How does a small protein hold on to a surface made largely of loops? This site on bacterial thioredoxin offers an exposed tryptophan beside the active-site cysteines, scattered nonpolar side chains, and backbone groups that need hydrogen-bond partners once water is displaced.

The target sequence is: MDVSSETFETDVIERSREVPVIVDFWAPWCGPCHMLAPVLEREVERRGGAVELVKVNIDDNPDIARRFAISGIPAVKAFSDGAVVKEFVGAVPPVVVAGFLDALRDEVAA

The starting binder, an 89-residue miniprotein, is: SNLSKKTVEELKEFVEEKIEELLEEVDDDDDKEEVADLTYEAQMEIIEKLMENDADLEGLTFMMAGGQSHREFIKRMAETFVKVIEANQ

The two are predicted to dock like this:
Amino acid sequence: MDVSSETFETDVIERSREVPVIVDFWAPWCGPCHMLAPVLEREVERRGGAVELVKVNIDDNPDIARRFAISGIPAVKAFSDGAVVKEFVGAVPPVVVAGFLDALRDEVAA
Amino acid sequence: SNLSKKTVEELKEFVEEKIEELLEEVDDDDDKEEVADLTYEAQMEIIEKLMENDADLEGLTFMMAGGQSHREFIKRMAETFVKVIEANQ
Repeated sequence: MDVSSETFETDVIERSREVPVIVDFWAPWCGPCHMLAPVLEREVERRGGAVELVKVNIDDNPDIARRFAISGIPAVKAFSDGAVVKEFVGAVPPVVVAGFLDALRDEVAA
Repeated sequence: SNLSKKTVEELKEFVEEKIEELLEEVDDDDDKEEVADLTYEAQMEIIEKLMENDADLEGLTFMMAGGQSHREFIKRMAETFVKVIEANQ
């Protein structure tokens, strides 16, 4: 799901009060962003709605990129209760994504 | 992972060649979407070459800088790849 400046509060901030929302910050020119996206999609799908995934194009939404101090992409931030609770930067292999999502579930449940 | 000094130099030469090819096709006045497509294609060629040589690409990121020309961005992209390659030596 693509999220913009107009939908970010609803689809990320408010939604994150019901279920953790993973935000993939990307741009069309970013090769490693395109490598990471399918890995994130698959790992999130495997968790059956325990987390949700959205994408923010930083070229189209520079205000969001500034708000969250995005200095390099791909960048991934997990939101819970309207705040960033975990994050990573850069393209990573599937086992790292899985560990990120599993640690997020444990942290939120605690 | 540790790449040999010879492999590191060969990969750096590959990056340099691809970047020179890209810079020959791109002017700062060119359409932003077309330049994005060309830079994406060049990045994927370089990434595939690095992966064929078992380079560790974990954490690979690219910076977006406001006010940067197309050609300046491409040169910074090259520097990022060189740093990643050297980190594998």

All structures and outcomes here are computed rather than measured, so real binding may differ.

At the start, the binder's second helix lies along target Trp29, Gly31, His34 and Met35. The following loop forms backbone hydrogen bonds with target Ile73 and Ala91, and binder Phe73, in the third helix, meets target Trp29. Each round makes substitutions in the parent sequence, meaning the best binder so far.

## Round 1

Would tyrosine 40 to phenylalanine, glutamine 43 to valine and isoleucine 47 to valine tighten or loosen the grip?

Prediction: Loosen it. The variant has no reliably modelled position on the target. All three substitutions trim the second helix, and valine cannot replace the hydrogen bonds from binder Gln43 to the backbone of target Trp29 and Gly31, which may contribute.

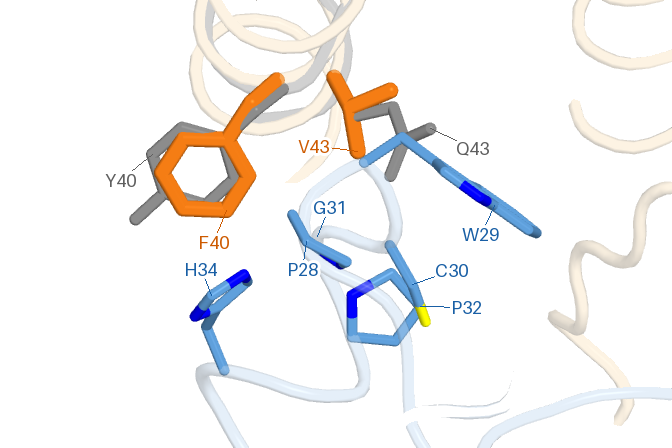
Tyrosine 40 to phenylalanine and glutamine 43 to valine, overlaid on the parent pose near target Trp29, Gly31 and His34, with old side chains gray, new ones orange and target residues blue. Dashes in these pictures mark polar contacts in a single prediction; the text goes by what most predictions agree on, which may be fewer bonds.

## Round 2

If methionine 63 to tryptophan were the only difference, would binding stay the same?

Prediction: No, it would decrease. In the binder's loop, Met63 rests against target Ser71. The placement of the tryptophan variant is uncertain, so contacts cannot explain the loss.

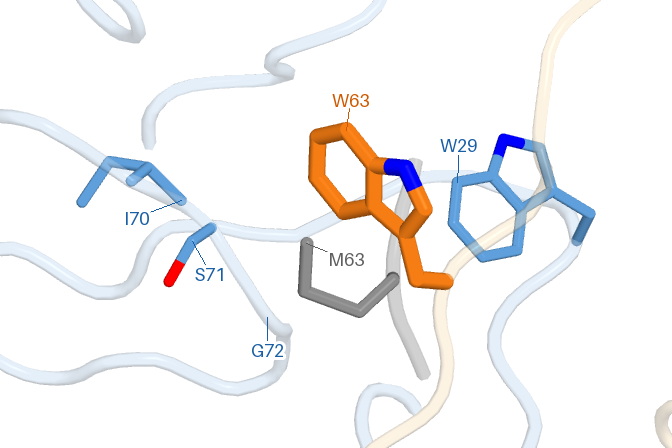
Methionine 63 to tryptophan, near target Ile70, Ser71 and Gly72.

## Round 3

Is the alanine 36 to threonine variant better, worse or the same as the parent sequence?

Prediction: Worse. Binder Ala36, in the second helix, sits against target Trp29. No dependable complex emerges with threonine, perhaps because a branched side chain crowds the ring.

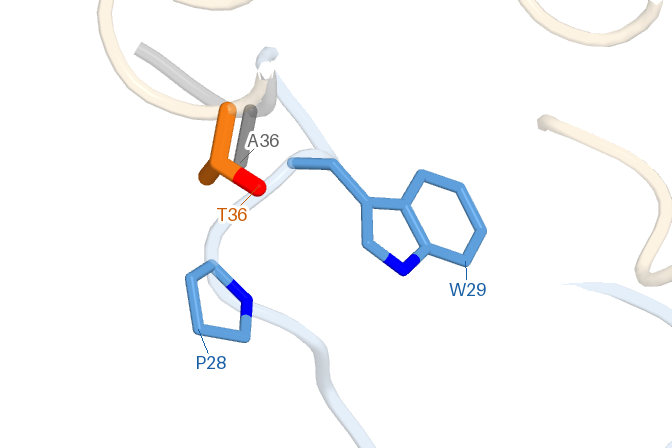
Alanine 36 to threonine, beside target Pro28 and Trp29.

## Round 4

Could you say whether isoleucine 47 to tyrosine, phenylalanine 62 to valine and methionine 63 to histidine are favourable together?

Prediction: No, unfavourable. The original side chains make nonpolar contacts with target Met35, with Trp29 and Pro32, and with Ser71, respectively. The variant's binding mode is unresolved, and no single substitution can be blamed.

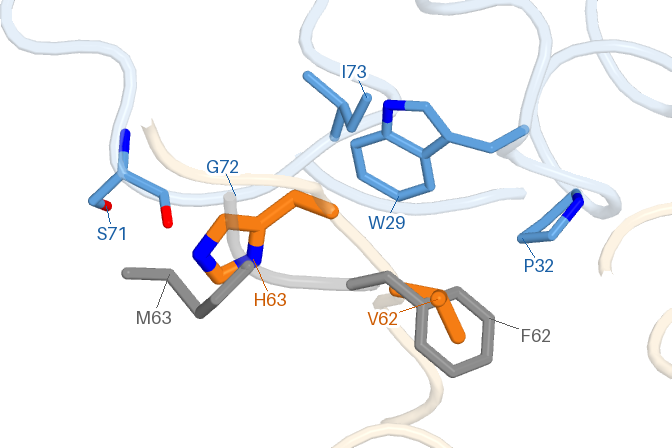
Phenylalanine 62 to valine and methionine 63 to histidine, overlaid on the parent pose near target Trp29, Pro32 and Ser71.

## Round 5

Would threonine 39 to valine tighten or loosen the grip?

Prediction: Tighten it greatly. Binder Thr39, in the second helix, only grazes target Trp29, whereas valine settles against it. Exchanging a hydroxyl for a methyl keeps the shape and probably suits the nonpolar ring better.

The binder's loop also adjusts: Thr61 gains target Gly72, and Met63 gains target Ile58 and Ile70. Hydrogen bonds to target Trp29 and Ala91 are lost, but Val39 enters the parent sequence.

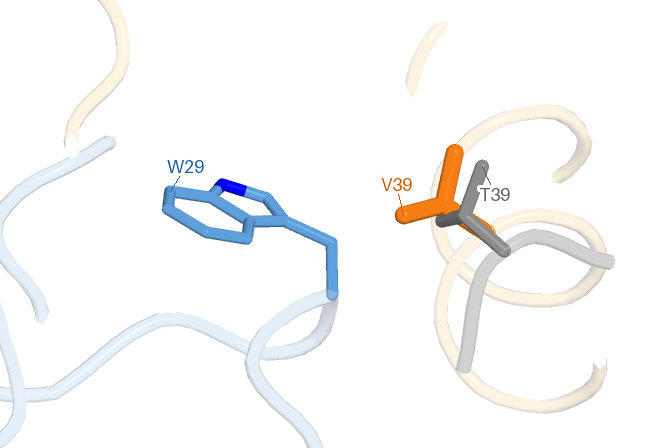
Threonine 39 to valine, beside target Trp29.

## Round 6

With tyrosine 40 to phenylalanine, glutamate 58 to glycine, methionine 63 to isoleucine and phenylalanine 73 to tryptophan, would binding stay the same?

Prediction: No, it would fall sharply. Both aromatic replacements keep their partners, but binder Gly58 loses target Pro93, and binder Ile63 no longer reaches target Ile58 and Ile70. Binder Val39 also loses its packing against target Trp29. Together, these losses plausibly outweigh a few gains elsewhere.

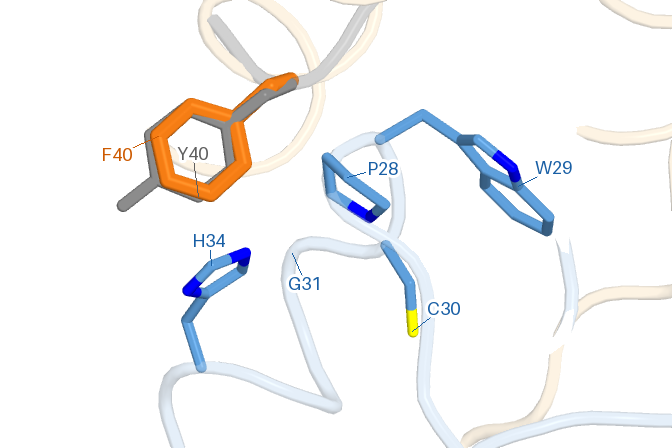
Tyrosine 40 to phenylalanine, near target Trp29, Gly31 and His34.

## Round 7

Is a variant with glutamine 43 to valine, isoleucine 47 to methionine and phenylalanine 62 to isoleucine better, worse or the same?

Prediction: Much worse. It finds no convincing fit. Possible causes include removing the amide that bonds to the backbone of target Gly31 and the ring that lies against target Trp29 and Pro32.

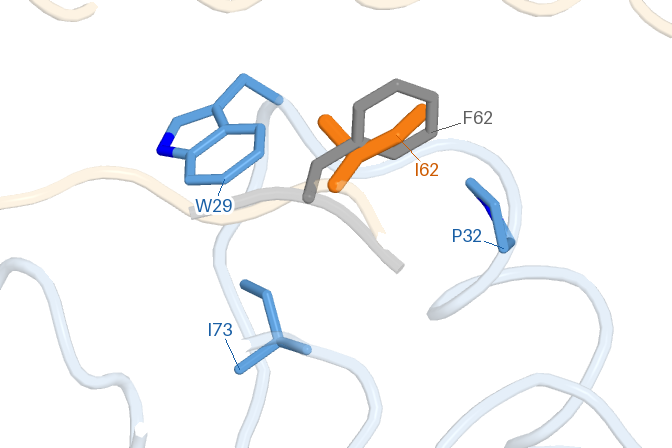
Phenylalanine 62 to isoleucine, overlaid on the parent pose near target Trp29, Pro32 and Ile73.

## Round 8

Are lysine 32 to arginine, tyrosine 40 to methionine and threonine 61 to glutamine a favourable combination?

Prediction: No, strongly unfavourable. In the parent sequence, Lys32 meets target Asp59, Tyr40 covers target Trp29, Gly31 and His34, and Thr61 nestles against target Gly72, Ile73 and Val89. Longer glutamine may fit that last spot poorly, but the new complex is too uncertain to tell.

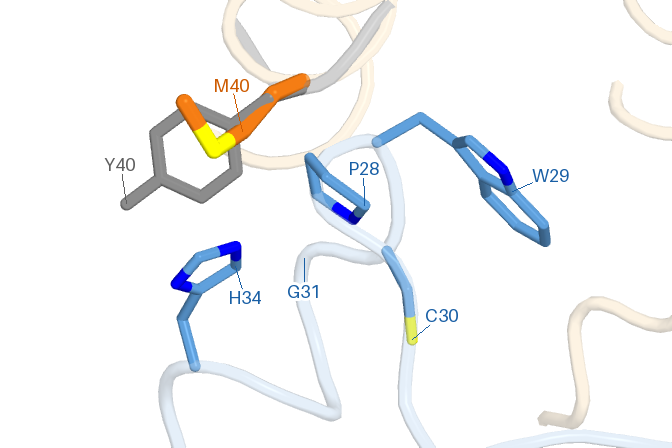
Tyrosine 40 to methionine, overlaid on the parent pose near target Trp29, Gly31 and His34.

## Round 9

Would alanine 36 to valine, leucine 60 to glutamate and phenylalanine 73 to tyrosine tighten or loosen the grip?

Prediction: Loosen it greatly. No trustworthy arrangement appears. Valine, like threonine earlier, may crowd target Trp29, while glutamate brings a charge to where leucine touches nonpolar target Pro32.

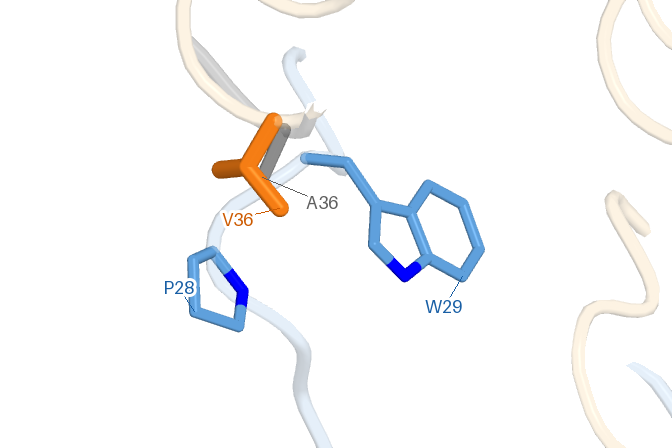
Alanine 36 to valine, overlaid on the parent pose beside target Pro28 and Trp29.

## Round 10

If methionine 44 to phenylalanine, glycine 59 to lysine and methionine 63 to proline were the only differences, would binding stay the same?

Prediction: No, it would drop steeply. Binder Met44 lies against target Gly31 and Met35, and binder Met63 reaches target Ile58 and Ile70. Stiffer replacements may follow these surfaces poorly, though the variant cannot be placed with confidence.

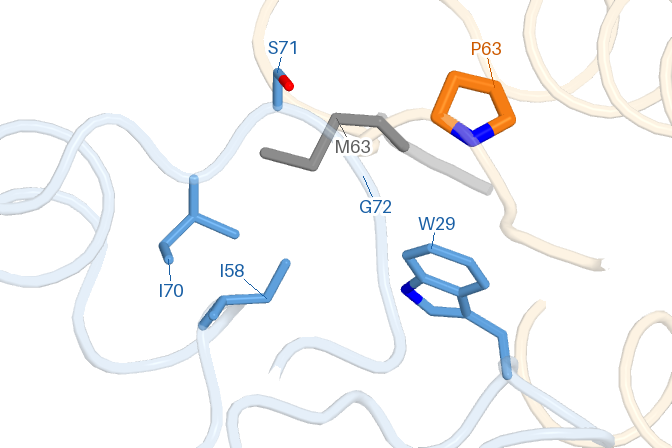
Methionine 63 to proline, near target Ile58, Ile70 and Ser71.

## Round 11

Does isoleucine 47 to tyrosine leave binding better, worse or the same?

Prediction: Much worse. Binder Ile47 touches target Pro32 in the parent sequence, and this substitution alone leaves the docking uncertain. A bulky ring with a polar tip probably fits badly on this part of the second helix.

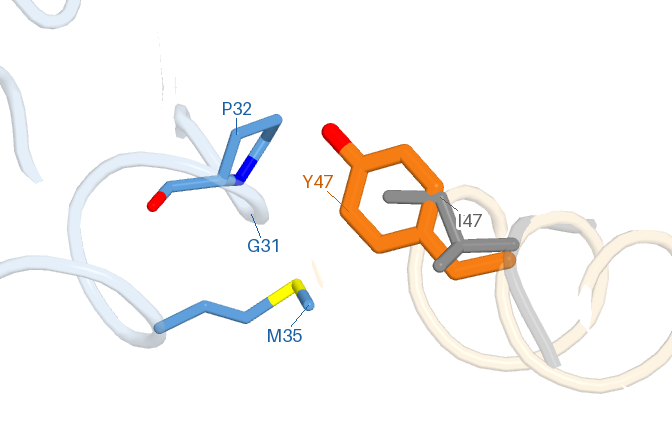
Isoleucine 47 to tyrosine, overlaid on the parent pose near target Pro32 and Met35.

## Round 12

Could you say whether methionine 44 to valine, phenylalanine 62 to glycine and phenylalanine 73 to isoleucine are favourable?

Prediction: No, highly unfavourable. No clear binding mode remains. All three side chains shrink, which probably strips away nonpolar cover from target Trp29, Pro32 and Met35, and glycine may also slacken the binder's loop.

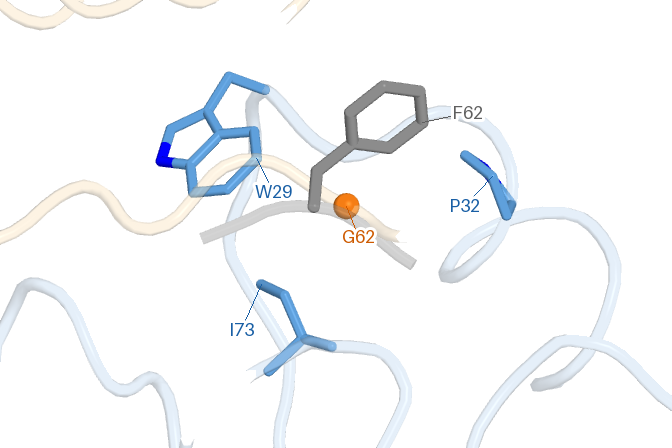
Phenylalanine 62 to glycine, overlaid on the parent pose near target Trp29, Pro32 and Ile73.

## Round 13

Would isoleucine 47 to threonine, glycine 59 to lysine and phenylalanine 73 to methionine tighten or loosen the grip?

Prediction: Loosen it greatly. The substitutions put a hydroxyl near target Pro32, add a long charged chain near target Gly90 and remove a ring from beside target Trp29. Any could matter, and there is no reliable structure to distinguish them.

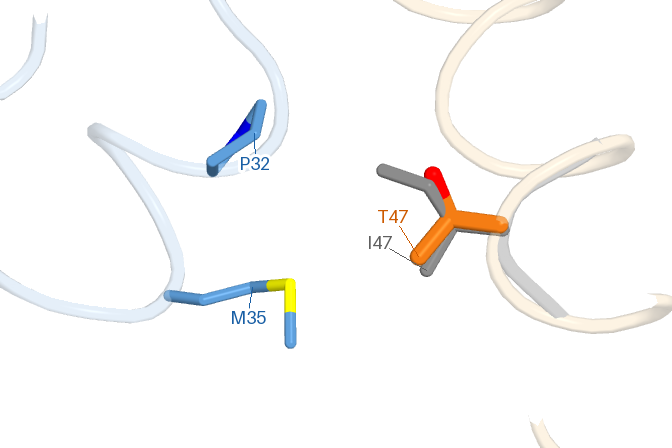
Isoleucine 47 to threonine, overlaid on the parent pose near target Pro32 and Met35.

## Round 14

With tyrosine 40 to serine, methionine 63 to tryptophan, methionine 64 to alanine and valine 82 to glutamate, would binding stay the same?

Prediction: No, it would increase greatly. Binder Trp63 takes over methionine's contacts with target Ile58, Ile70, Ser71 and Gly72. The binder's small Ser40 and Ala64 both touch target Trp29, while its Glu82 has no lasting target partner. Elsewhere, binder Lys32 gains a salt bridge with target Asp59.

The same tryptophan is unfavourable alone in round 2, so its surroundings seem to matter: Val39 or the smaller Ala64 may help accommodate it. No substitution earns the credit individually, and all four carry forward.

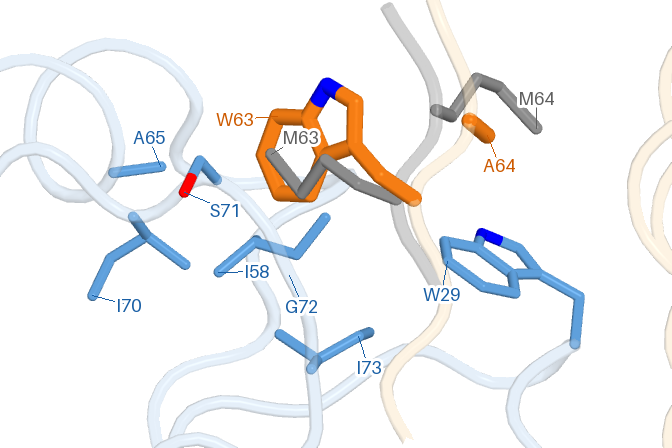
Methionine 63 to tryptophan and methionine 64 to alanine, near target Trp29, Ile58 and Ile70.

## Round 15

Is a variant with alanine 36 to serine, phenylalanine 62 to tyrosine, alanine 64 to leucine and phenylalanine 73 to alanine better, worse or the same?

Prediction: Much worse. All four positions touch target Trp29 in the parent sequence, and the variant lacks a well-defined fit. Changing size and polarity all around that ring probably spoils its enclosure.

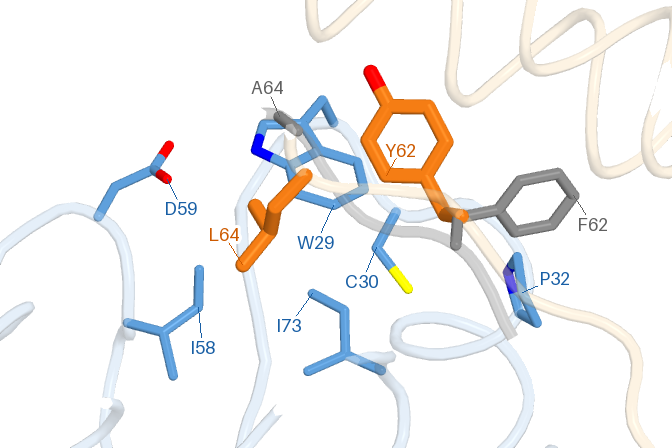
Phenylalanine 62 to tyrosine and alanine 64 to leucine, overlaid on the parent pose near target Trp29, Pro32 and Ile58.

## Round 16

Are valine 39 to leucine, glycine 59 to lysine and phenylalanine 62 to valine favourable together?

Prediction: No, strongly unfavourable. Binder Leu39 and Val62 both meet target Trp29, and the backbone bond to target Ile73 survives. Binder Ser40 loses target Trp29, but other contacts appear, so the contacts do not explain so large a decline.

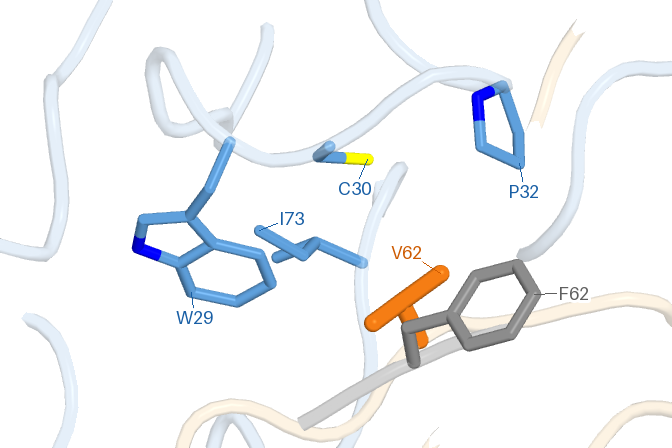
Phenylalanine 62 to valine, near target Trp29, Cys30, Pro32 and Ile73.

## Round 17

Would lysine 32 to arginine, leucine 60 to methionine and tryptophan 63 to tyrosine tighten or loosen the grip?

Prediction: Loosen it greatly. Arginine keeps the salt bridge to target Asp59, and methionine, like leucine, only brushes the target. Tyrosine retains target Ser71 but gives up Ile58, Ile70 and Gly72, suggesting that its smaller ring covers this patch poorly.

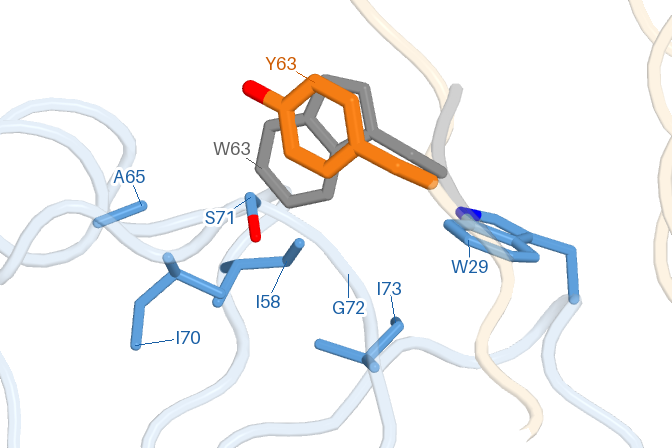
Tryptophan 63 to tyrosine, near target Ile58, Ile70, Ser71 and Gly72.

## Round 18

If glutamate 33 to lysine, isoleucine 47 to methionine and lysine 75 to arginine were the only differences, would binding stay the same?

Prediction: No, it would increase. Binder Met47 keeps isoleucine's contacts with target Pro32 and Met35, while binder Lys33 and Arg75 make no persistent target contact. Hydrogen bonds form from binder Gln43 and Gly59 to the backbone of target Trp29 and Ala91, respectively, although binder Phe62 loses target Trp29. Flexible methionine may let the helix settle, but its effect is not isolated. All three substitutions are kept.

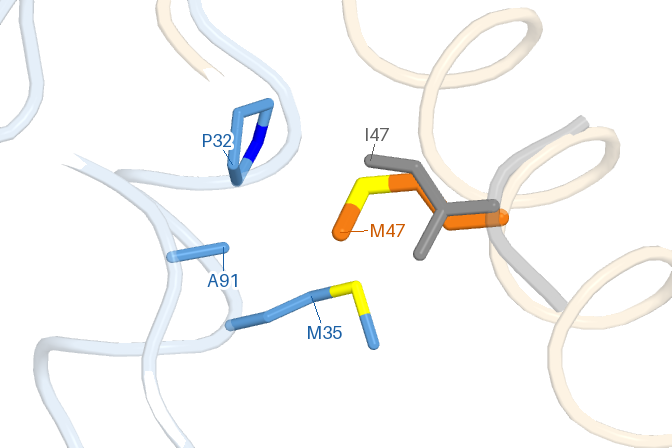
Isoleucine 47 to methionine, near target Pro32, Met35 and Ala91.

## Round 19

Do methionine 44 to isoleucine, leucine 60 to phenylalanine, tryptophan 63 to asparagine and phenylalanine 73 to histidine leave binding better, worse or the same?

Prediction: Much worse. The binder shifts, and its positions 44, 60 and 73 disengage. Asparagine leaves the patch around target Ile58 and Ile70, and the backbone bonds to target Ala91 disappear. Disturbing several anchors at once probably causes the movement.

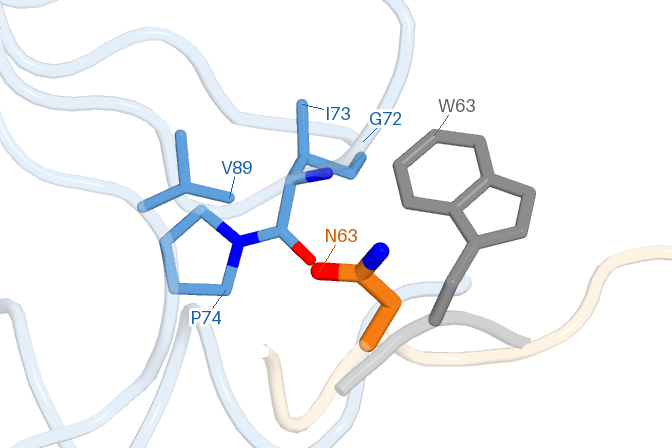
Tryptophan 63 to asparagine, with the parent binder overlaid on the new pose near target Gly72, Ile73 and Val89.

## What does this target want from a binder?

The best design comes from round 18 and is predicted to bind far better than the start. It carries Lys33, Val39, Ser40, Met47, Trp63, Ala64, Arg75 and Glu82.

Its sequence is: SNLSKKTVEELKEFVEEKIEELLEEVDDDDDKKEVADLVSEAQMEIMEKLMENDADLEGLTFWAAGGQSHREFIRRMAETFEKVIEANQ

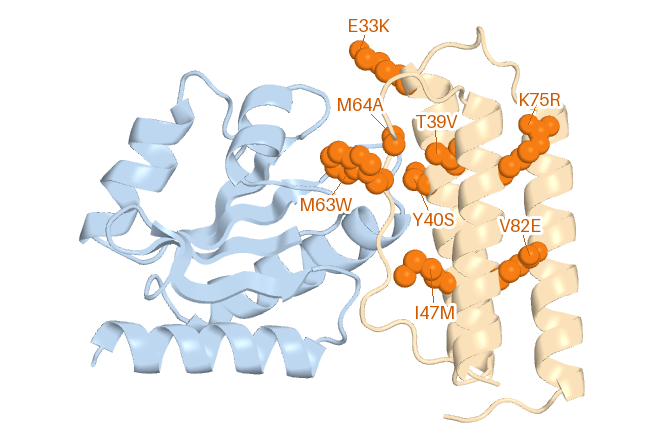
The final complex, with the target pale blue, the binder pale orange and side chains that differ from the start as orange spheres.

The predictions favour a close, mostly nonpolar enclosure for target Trp29, built from the binder's compact Ala36, Val39, Ser40 and Ala64 and its aromatic Phe73. Of these, only Val39 is shown to help as a single substitution. Further along the second helix, they favour Gln43 for hydrogen bonds to the target backbone, and flexible nonpolar side chains at 44 and 47 against target Gly31, Pro32, His34 and Met35.

In the binder's loop, the favoured arrangement bonds the backbone of Gly59 and Leu60 to target Ala91, and that of Phe62 to target Ile73. Compact binder Thr61 sits against target Val89, and a large nonpolar side chain at 63 reaches target Ile58 and Ile70, with tryptophan succeeding only alongside other substitutions.

The clearest things to avoid in the binder are branching at 36 and tyrosine at 47. Replacing Gln43, Met44, Gly59, Phe62 or Phe73 also always accompanies weaker predicted binding, although each is tested only in combination.